# Tuning a minibinder against dynein light chain

The starting design is a 94-residue minibinder that lays its first β-strand along a strand of the target, a dynein light chain from Spirotrichea. Every structure and binding effect described here is a computational prediction, and nothing was measured in the laboratory.

Target sequence: MASEERKDNKKPFKGAKVEWPADMPDDMLEDAIAISKKTLDEHDFEADGVEIARKVKKHMDEKWEPYWHVFLGKSFGCHSVHERNRFVYFTFEPSKISFLIYKAS

Starting design: SAEEAVEALERAIEAAVRGGVTGAVIDAGDAVAEVRREDGTVTVVFDADPEVLERLREEVERRFPEATIWIEETEDGPELYIELDREAIEAFLR

The two are predicted to dock like this:
């Protein structure tokens, strides 16, 4: 199940299009997607980008230990963000809002 | 460390200026930066202890000489603000 979803970037994982490979256990990845979706639903993306990032980061720090970085936006690439531990990049549809969430070493 | 915070800041600014990142939070341990991109301007707010903020101010002034930099006192302590307009961003990207 998870390995098949990991091999097929066209299939959503837990409601988001994940760019594989991700550097997270499945339970951590599912939680990151869930908190990101919940927080987006509670806010106006255009006005509240930093507040969304802050809430998602706080959740990840509290549940999965510090020190997390959170980026969100549309149509952004992450090639300039270097090597890191615990990493995922995913996109929600149809909004096309993407998150990069990772833990620095 | 202020060096780690400046490295994190450089990554966040690059993501905001080169891509479609509209908001980010970066945690360098002893400093947390919030980065916002709006209309071609990048705004950064650092929250850290006063001694760390002074070292950050010095490093930011050296690294981004065309940025507008100031400190505001808040109920929770001082915060360091950095604003890069289009010209400052172009200088950063050189």
């Amino acid at each position: 199940m998870a390995s098949e979803e990991r091999k097929d970037n066209k299939k959503p994982f837990k409601g988001a299009k994940v760019e594989w490979p991700a550097d997270m256990p499945d339970d951590m990845l599912e939680d990151a997607i869930a908190i990101s979706k919940k927080t987006l639903d509670e806010h106006d993306f255009e006005a509240d980008g930093v507040e969304i990032a802050r809430k998602v980061k706080k959740h990840m720090d509290e549940k999965w230990e510090p020190y997390w970085h959170v980026f969100l936006g549309k149509s952004f690439g992450c090639h300039s963000v270097h090597e890191r531990n615990r990493f995922v990049y995913f996109t929600f549809e149809p909004s096309k809002i993407s998150f990069l969430i990772y833990k620095a070493s | 460390s202020a060096e780690e915070a400046v490295e994190a800041l450089e990554r966040a600014i690059e993501a905001a200026v080169r891509g479609g990142v509209t908001g980010a939070v970066i945690d360098a341990g002893d400093a947390v930066a919030e980065v916002r991109r709006e209309d071609g301007t990048v705004t950064v707010v650092f929250d850290a202890d006063p001694e760390v903020l002074e070292r950050l101010r010095e490093e930011v002034e050296r690294r981004f000489p065309e940025a507008t930099i100031w400190i505001e006192e808040t109920e929770d302590g001082p915060e360091l603000y950095i604003e890069l307009d289009r010209e400052a961003i172009e200088a950063f990207l050189r």

Binder residues T22, G23 and V25 make backbone hydrogen bonds with the target's L72 and V70. On one side of this pairing, the binder's A24 and I26, joined by A15 from helix 1 and V21 from a loop, rest against the target's F71. On the other side, the binder's V25 meets a target helix at A53, R54 and K57, while its D27 and E34 form salt bridges with K57 and R54, respectively.

Each variant applies its changes to the running best, which is initially the starting design, and is judged against it.

## The first strand and the turn leading into it

The binder bearing G19Y+I26R+E34D is predicted to underperform the running best by a wide margin. No reliable pose emerges, so only the old contacts can guide us. The binder's G19 grazes the target's F76, I26 lies against its H69 and F71, and E34 pairs with its R54. Tyrosine may crowd the end of helix 1, arginine brings charge to an aromatic surface, and aspartate shortens the reach to R54. Any of these could contribute.

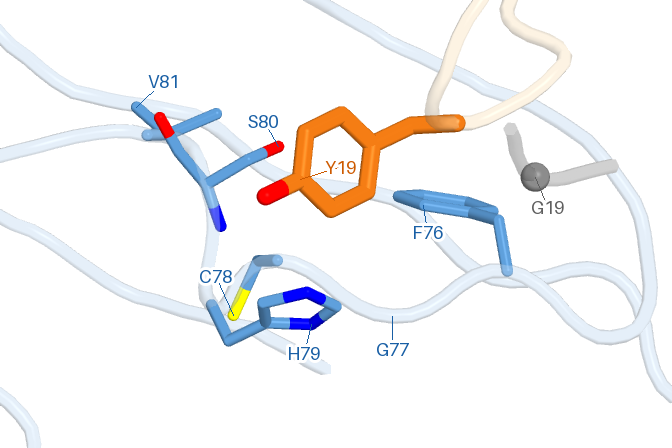
G19Y near target F76, G77 and S80, with the variant laid onto the earlier design's pose; in the close-ups, old side chains are gray, new ones orange and target residues blue. Here and below, any dashes link polar atoms that lie close in one sampled model; the discussion ignores those that don't recur across predictions.

Following G23L+I26F, modelled binding to the target is greatly reduced. The binder's L23 keeps the backbone bond to the target's L72 and adds side-chain contact with F45, G49, V50 and L72. However, its F26 touches the target's H69 without retaining F71, and the bond from binder G20 to target K74 disappears. The larger side chains may disturb how the strand sits. Added contacts do not guarantee a better fit.

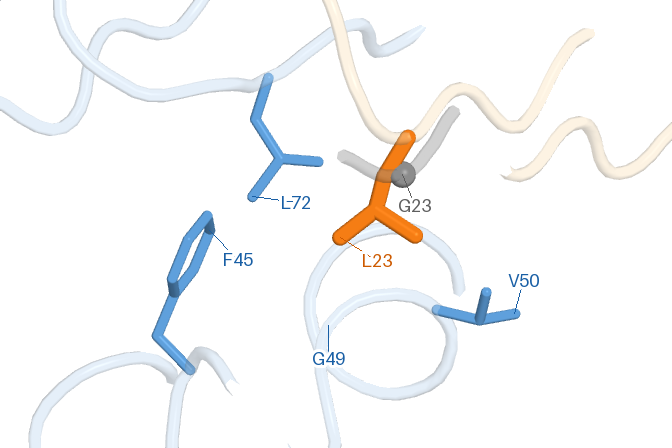
G23L with target F45, G49, V50 and L72.

The A12L+G29M variant is expected to lose much of its affinity for the target. The binder's A12, in helix 1, only brushes the target's F71, and its loop residue G29 only brushes Y67. Both changes add hydrophobic bulk near an aromatic ring, which can be useful if there is room. The variant cannot be placed with confidence, however, and this pair alone does not reveal which change is responsible.

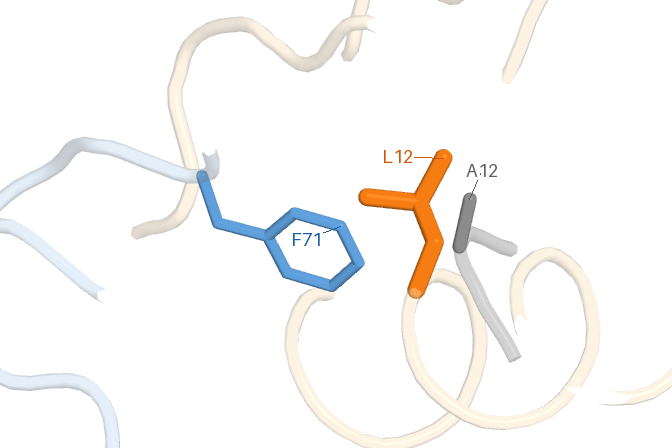
A12L beside target F71.

Predicted engagement of the target by the G19L+G20L variant wanes sharply. The binder's L19 makes fuller contact with the target's F76 than glycine does, but L20 gives up the backbone hydrogen bond to the target's K74 and scarcely reaches that residue. Glycine permits backbone angles that are awkward for leucine, so the turn out of helix 1 may depend on one or both glycines.

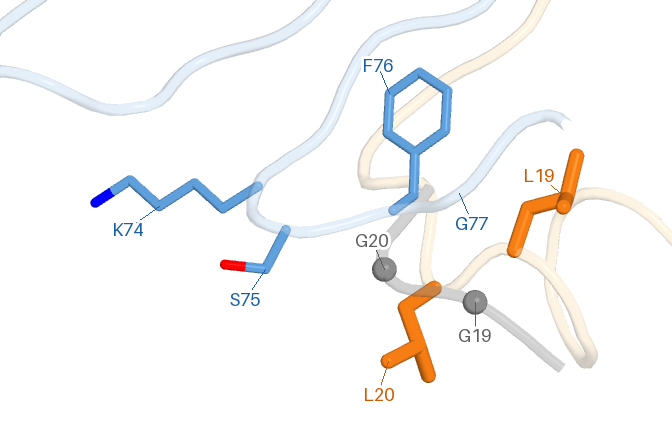
G19L+G20L with target K74, S75, F76 and G77.

## The side facing the target's helix

Versus the running best, the V25L+I26E+R36Y variant is probably a far weaker binder. Its position on the target is unresolved. The binder's V25 normally fits against the target's A53, R54 and K57, and leucine is both larger and less inclined to form a strand. Glutamate at binder position 26 would put a charge against the target's F71, while the effect of tyrosine replacing R36, beside the target's V50, is unclear.

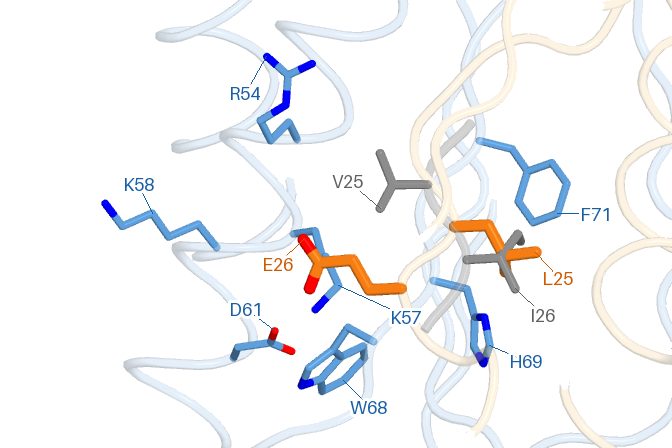
V25L+I26E near target R54, K57, H69 and F71, with the variant laid onto the earlier design's pose.

According to the prediction, V25L+D27L+R36N makes the binder much worse at holding the target. Again there is no dependable pose. Replacing the binder's D27 removes a repulsion from the target's D61, but it also sacrifices the salt bridge to K57. This variant shares V25L and the loss of R36 with the previous one, which casts suspicion on both without isolating either.

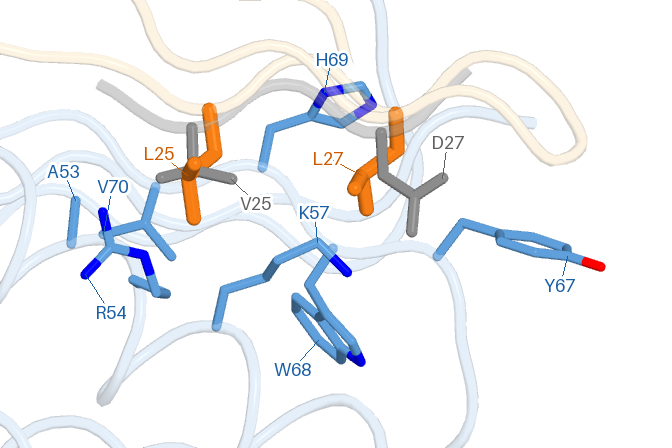
V25L+D27L near target A53, K57, Y67 and H69, with the variant laid onto the earlier design's pose.

The binder bearing A15L+G23A is predicted to outperform the running best. Its A23 retains the backbone bond to the target's L72 and sets a methyl group against G49, V50 and L72, although the binder's T22 loses touch with the target's F45. In helix 1, L15 offers the target's F71 a larger hydrophobic partner. Filling a small gap and covering the ring more fully are both plausible benefits. The two changes are kept, and this variant becomes the running best.

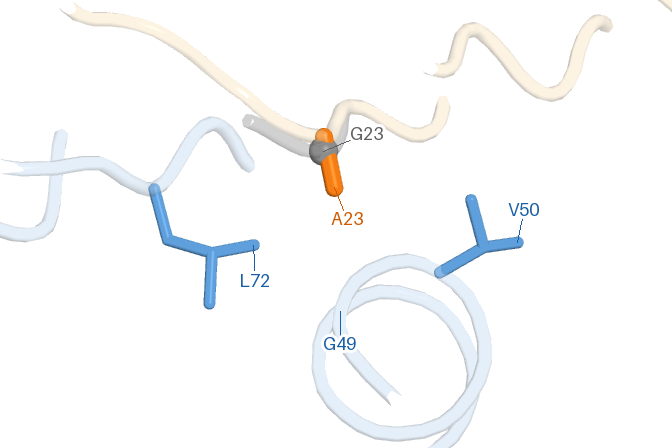
G23A with target G49, V50 and L72.

## Around the target's F71

Following R11S+A24R, computed binding to the target falls steeply. The binder's R11, in helix 1, sits near the target's R84, so serine should relieve a repulsion. Its A24, however, lies directly against the target's F71 in the middle of the paired strand, where a long, charged arginine would be hard to accommodate. That makes A24R the likelier cause, though there is no trustworthy pose to confirm it.

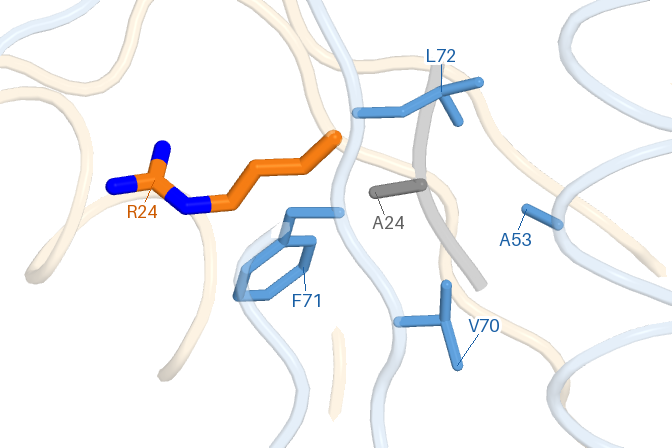
A24R with target A53, V70, F71 and L72.

The A24G+V52M variant is expected to keep roughly the affinity of the running best. Without its methyl group, binder position 24 makes only glancing contact with the target's A53, V70 and F71. Position 52, in the binder's second helix, has no lasting target contact as either valine or methionine. Glycine is therefore tolerated in this combination, but the running best stays as it is.

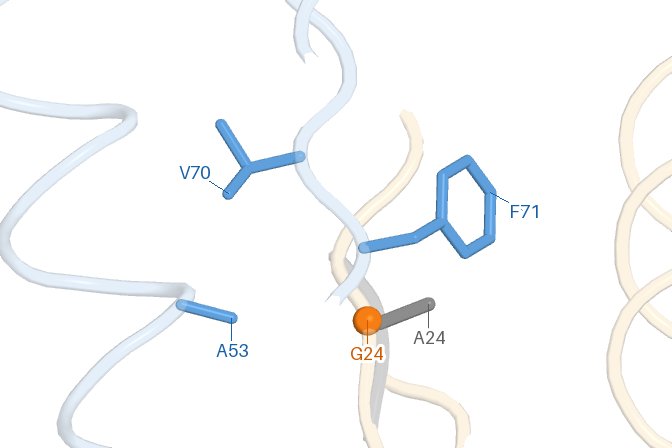
A24G with target A53, V70 and F71.

Modelled engagement of the target by the A24R+E34L variant drops heavily. The complex has no well-defined arrangement. Leucine at binder position 34 might still touch the target's V50, but it cannot replace glutamate's salt bridge to R54. Since A24R has now fared badly with different partners, the case grows that the space beside the target's F71 is unsuited to arginine.

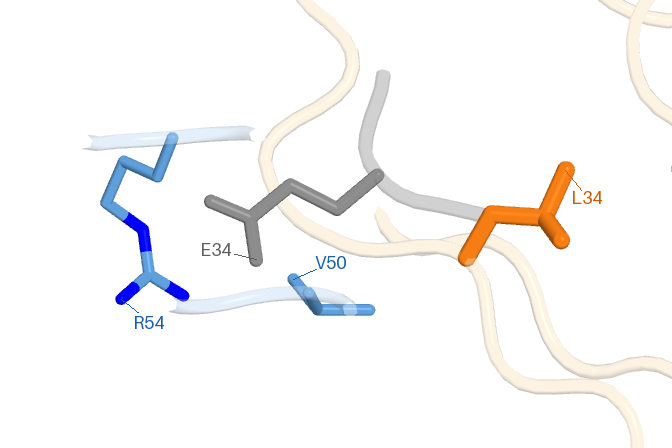
E34L near target V50 and R54, with the variant laid onto the earlier design's pose.

Versus the running best, the L15V+V25S variant is predicted to be the weaker binder. The binder's V15 still reaches the target's F71, but valine is smaller than leucine and less comfortable in a helix. Its S25 keeps the backbone bond to the target's V70 while losing contact with R54, and the binder's D27 lies less closely against the target's K57. Reduced hydrophobic coverage on both sides of the strand could explain the decline.

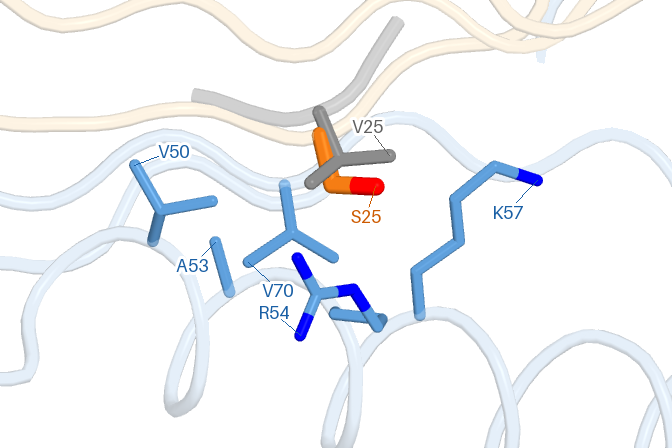
V25S with target V50, A53, R54, K57 and V70.

According to the prediction, A24G+E73Q leaves the binder worse at holding the target. The binder's G24 again only skims the target's F71, and its position 73, in strand 4, has no persistent target contact before or after. New contacts, from binder R11 to target E83 and from binder L15 to target L100, bring no net gain. The contacts do not explain why A24G fares worse here than alongside V52M.

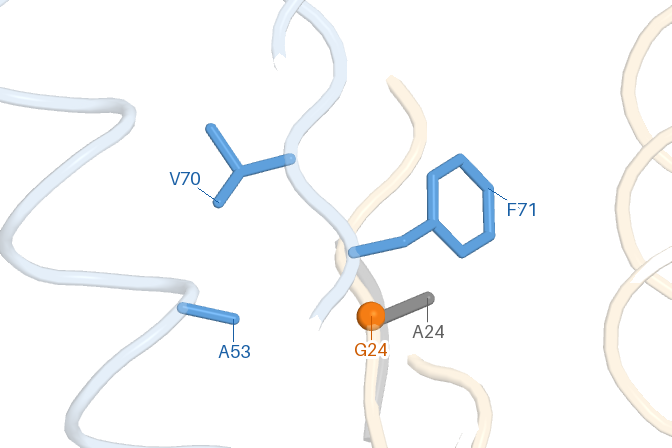
A24G with target A53, V70 and F71.

The binder bearing V21A+A23V is expected to underperform the running best. Its A21 still meets the target's F71 and F76, and its V23 still meets G49, V50 and L72. With the same partners retained, the explanation may lie in fit: alanine covers less of the aromatic rings, while branched valine may crowd a space that suits a methyl group.

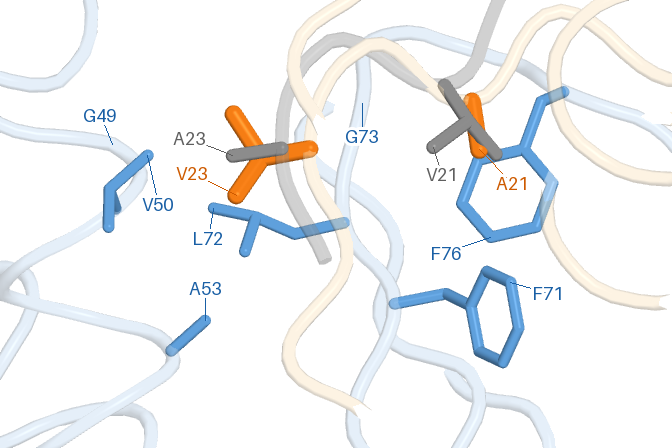
V21A+A23V with target G49, V50, F71, L72 and F76.

## The rim of the interface

Following R36E+L53V+R94Q, predicted binding to the target is essentially unaltered. Binder position 36 touches the target's V50 as either arginine or glutamate, which suggests that the contact relies on the side chain's carbon stem more than its charge. Binder positions 53 and 94 remain without stable target contacts. These changes are not retained.

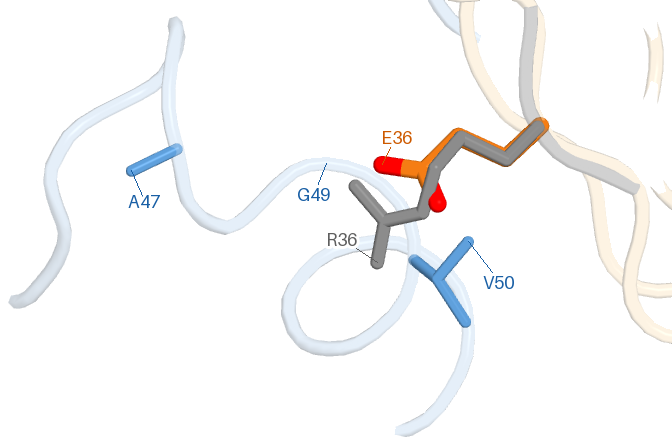
R36E with target A47, G49 and V50.

The R11N+V25A+I26V variant is predicted to lose affinity for the target. The binder's N11 escapes the repulsion from the target's R84 but makes no lasting contact of its own. Its V26 keeps the target's H69 and F71 as neighbours, while A25, like serine before it, no longer reaches R54. Trimming these central side chains probably costs more than removing the charge gains.

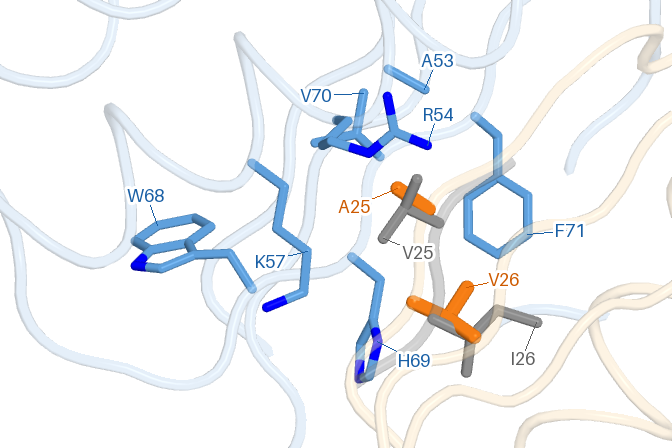
V25A+I26V with target A53, R54, K57, H69 and F71.

Computed engagement of the target by the L15D+V21I+A24T variant weakens drastically. All three binder positions contact the target's F71 in the running best, and the variant has no convincing pose. Aspartate would bring a negative charge into this hydrophobic cluster, and isoleucine and threonine add bulk to it. The charge is a natural suspect, but the effects cannot be separated.

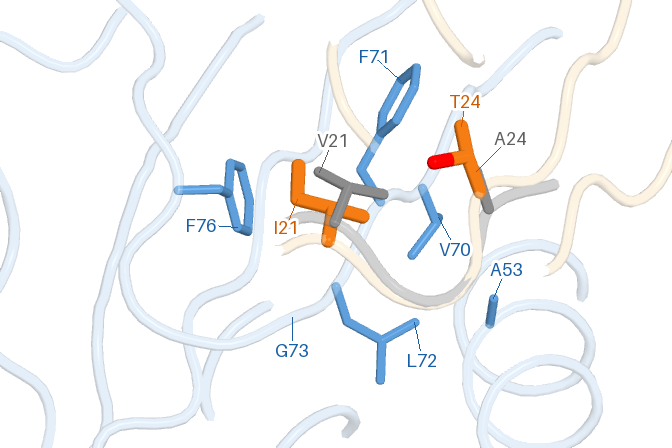
V21I+A24T near target V70, F71 and F76, with the variant laid onto the earlier design's pose.

Versus the running best, the R11E+G29M+V35L variant is predicted to be the stronger binder. The binder's E11 turns the repulsion from the target's R84 into a salt bridge, and its M29 settles against the target's Y67, which glycine hardly reaches. Its L35, like valine, only grazes the target's V50. The charge pairing and the aromatic contact are both credible contributors. The presence of G29M here also suggests that A12L was the liability in their earlier pairing. This variant becomes the running best.

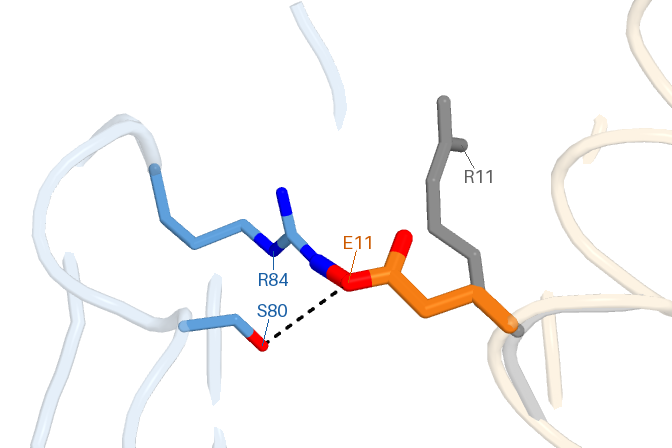
R11E with target S80 and R84.

## What the target asks of a binder

The best design overall carries R11E+A15L+G23A+G29M+V35L. It has a confidently modelled interface and is predicted to bind far better than the starting design.

Final design: SAEEAVEALEEAIELAVRGGVTAAVIDAMDAVAELRREDGTVTVVFDADPEVLERLREEVERRFPEATIWIEETEDGPELYIELDREAIEAFLR

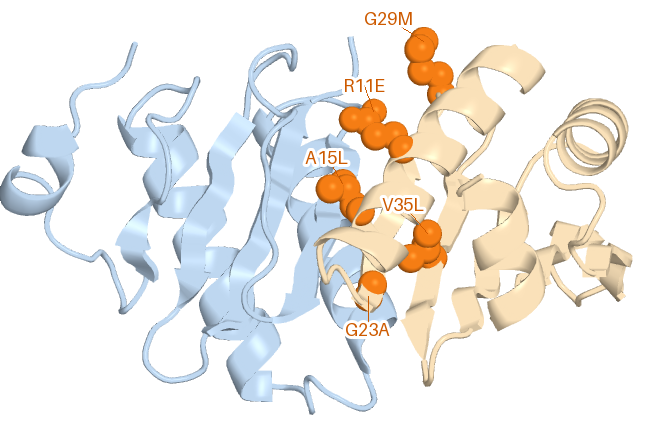
The whole final complex, with the target in pale blue, the binder in pale orange and the side chains that differ from the start as orange spheres.

The predictions favor a binder strand that pairs with the target's V70 and L72 and carries closely fitted side chains: alanine at 23 and 24, valine at 25 and isoleucine at 26. They also favor a hydrophobic cover for the target's F71, built from the binder's A12, L15, V21, A24 and I26, with glycines kept at 19 and 20 where the chain turns.

At the rim, the favored design matches acidic side chains to the target's basic ones, pairing binder E11 with R84, D27 with K57 and E34 with R54. It also places binder M29 against the target's Y67. Binder position 36 appears to accept either charge.

The predictions argue against charged side chains in the cluster around the target's F71, anything larger than alanine at binder positions 12, 23 and 24, resizing V25, and giving up salt bridges. Because every variant combines changes, these preferences are inferences from the overall pattern, and no single change has been shown to account for a gain or a loss.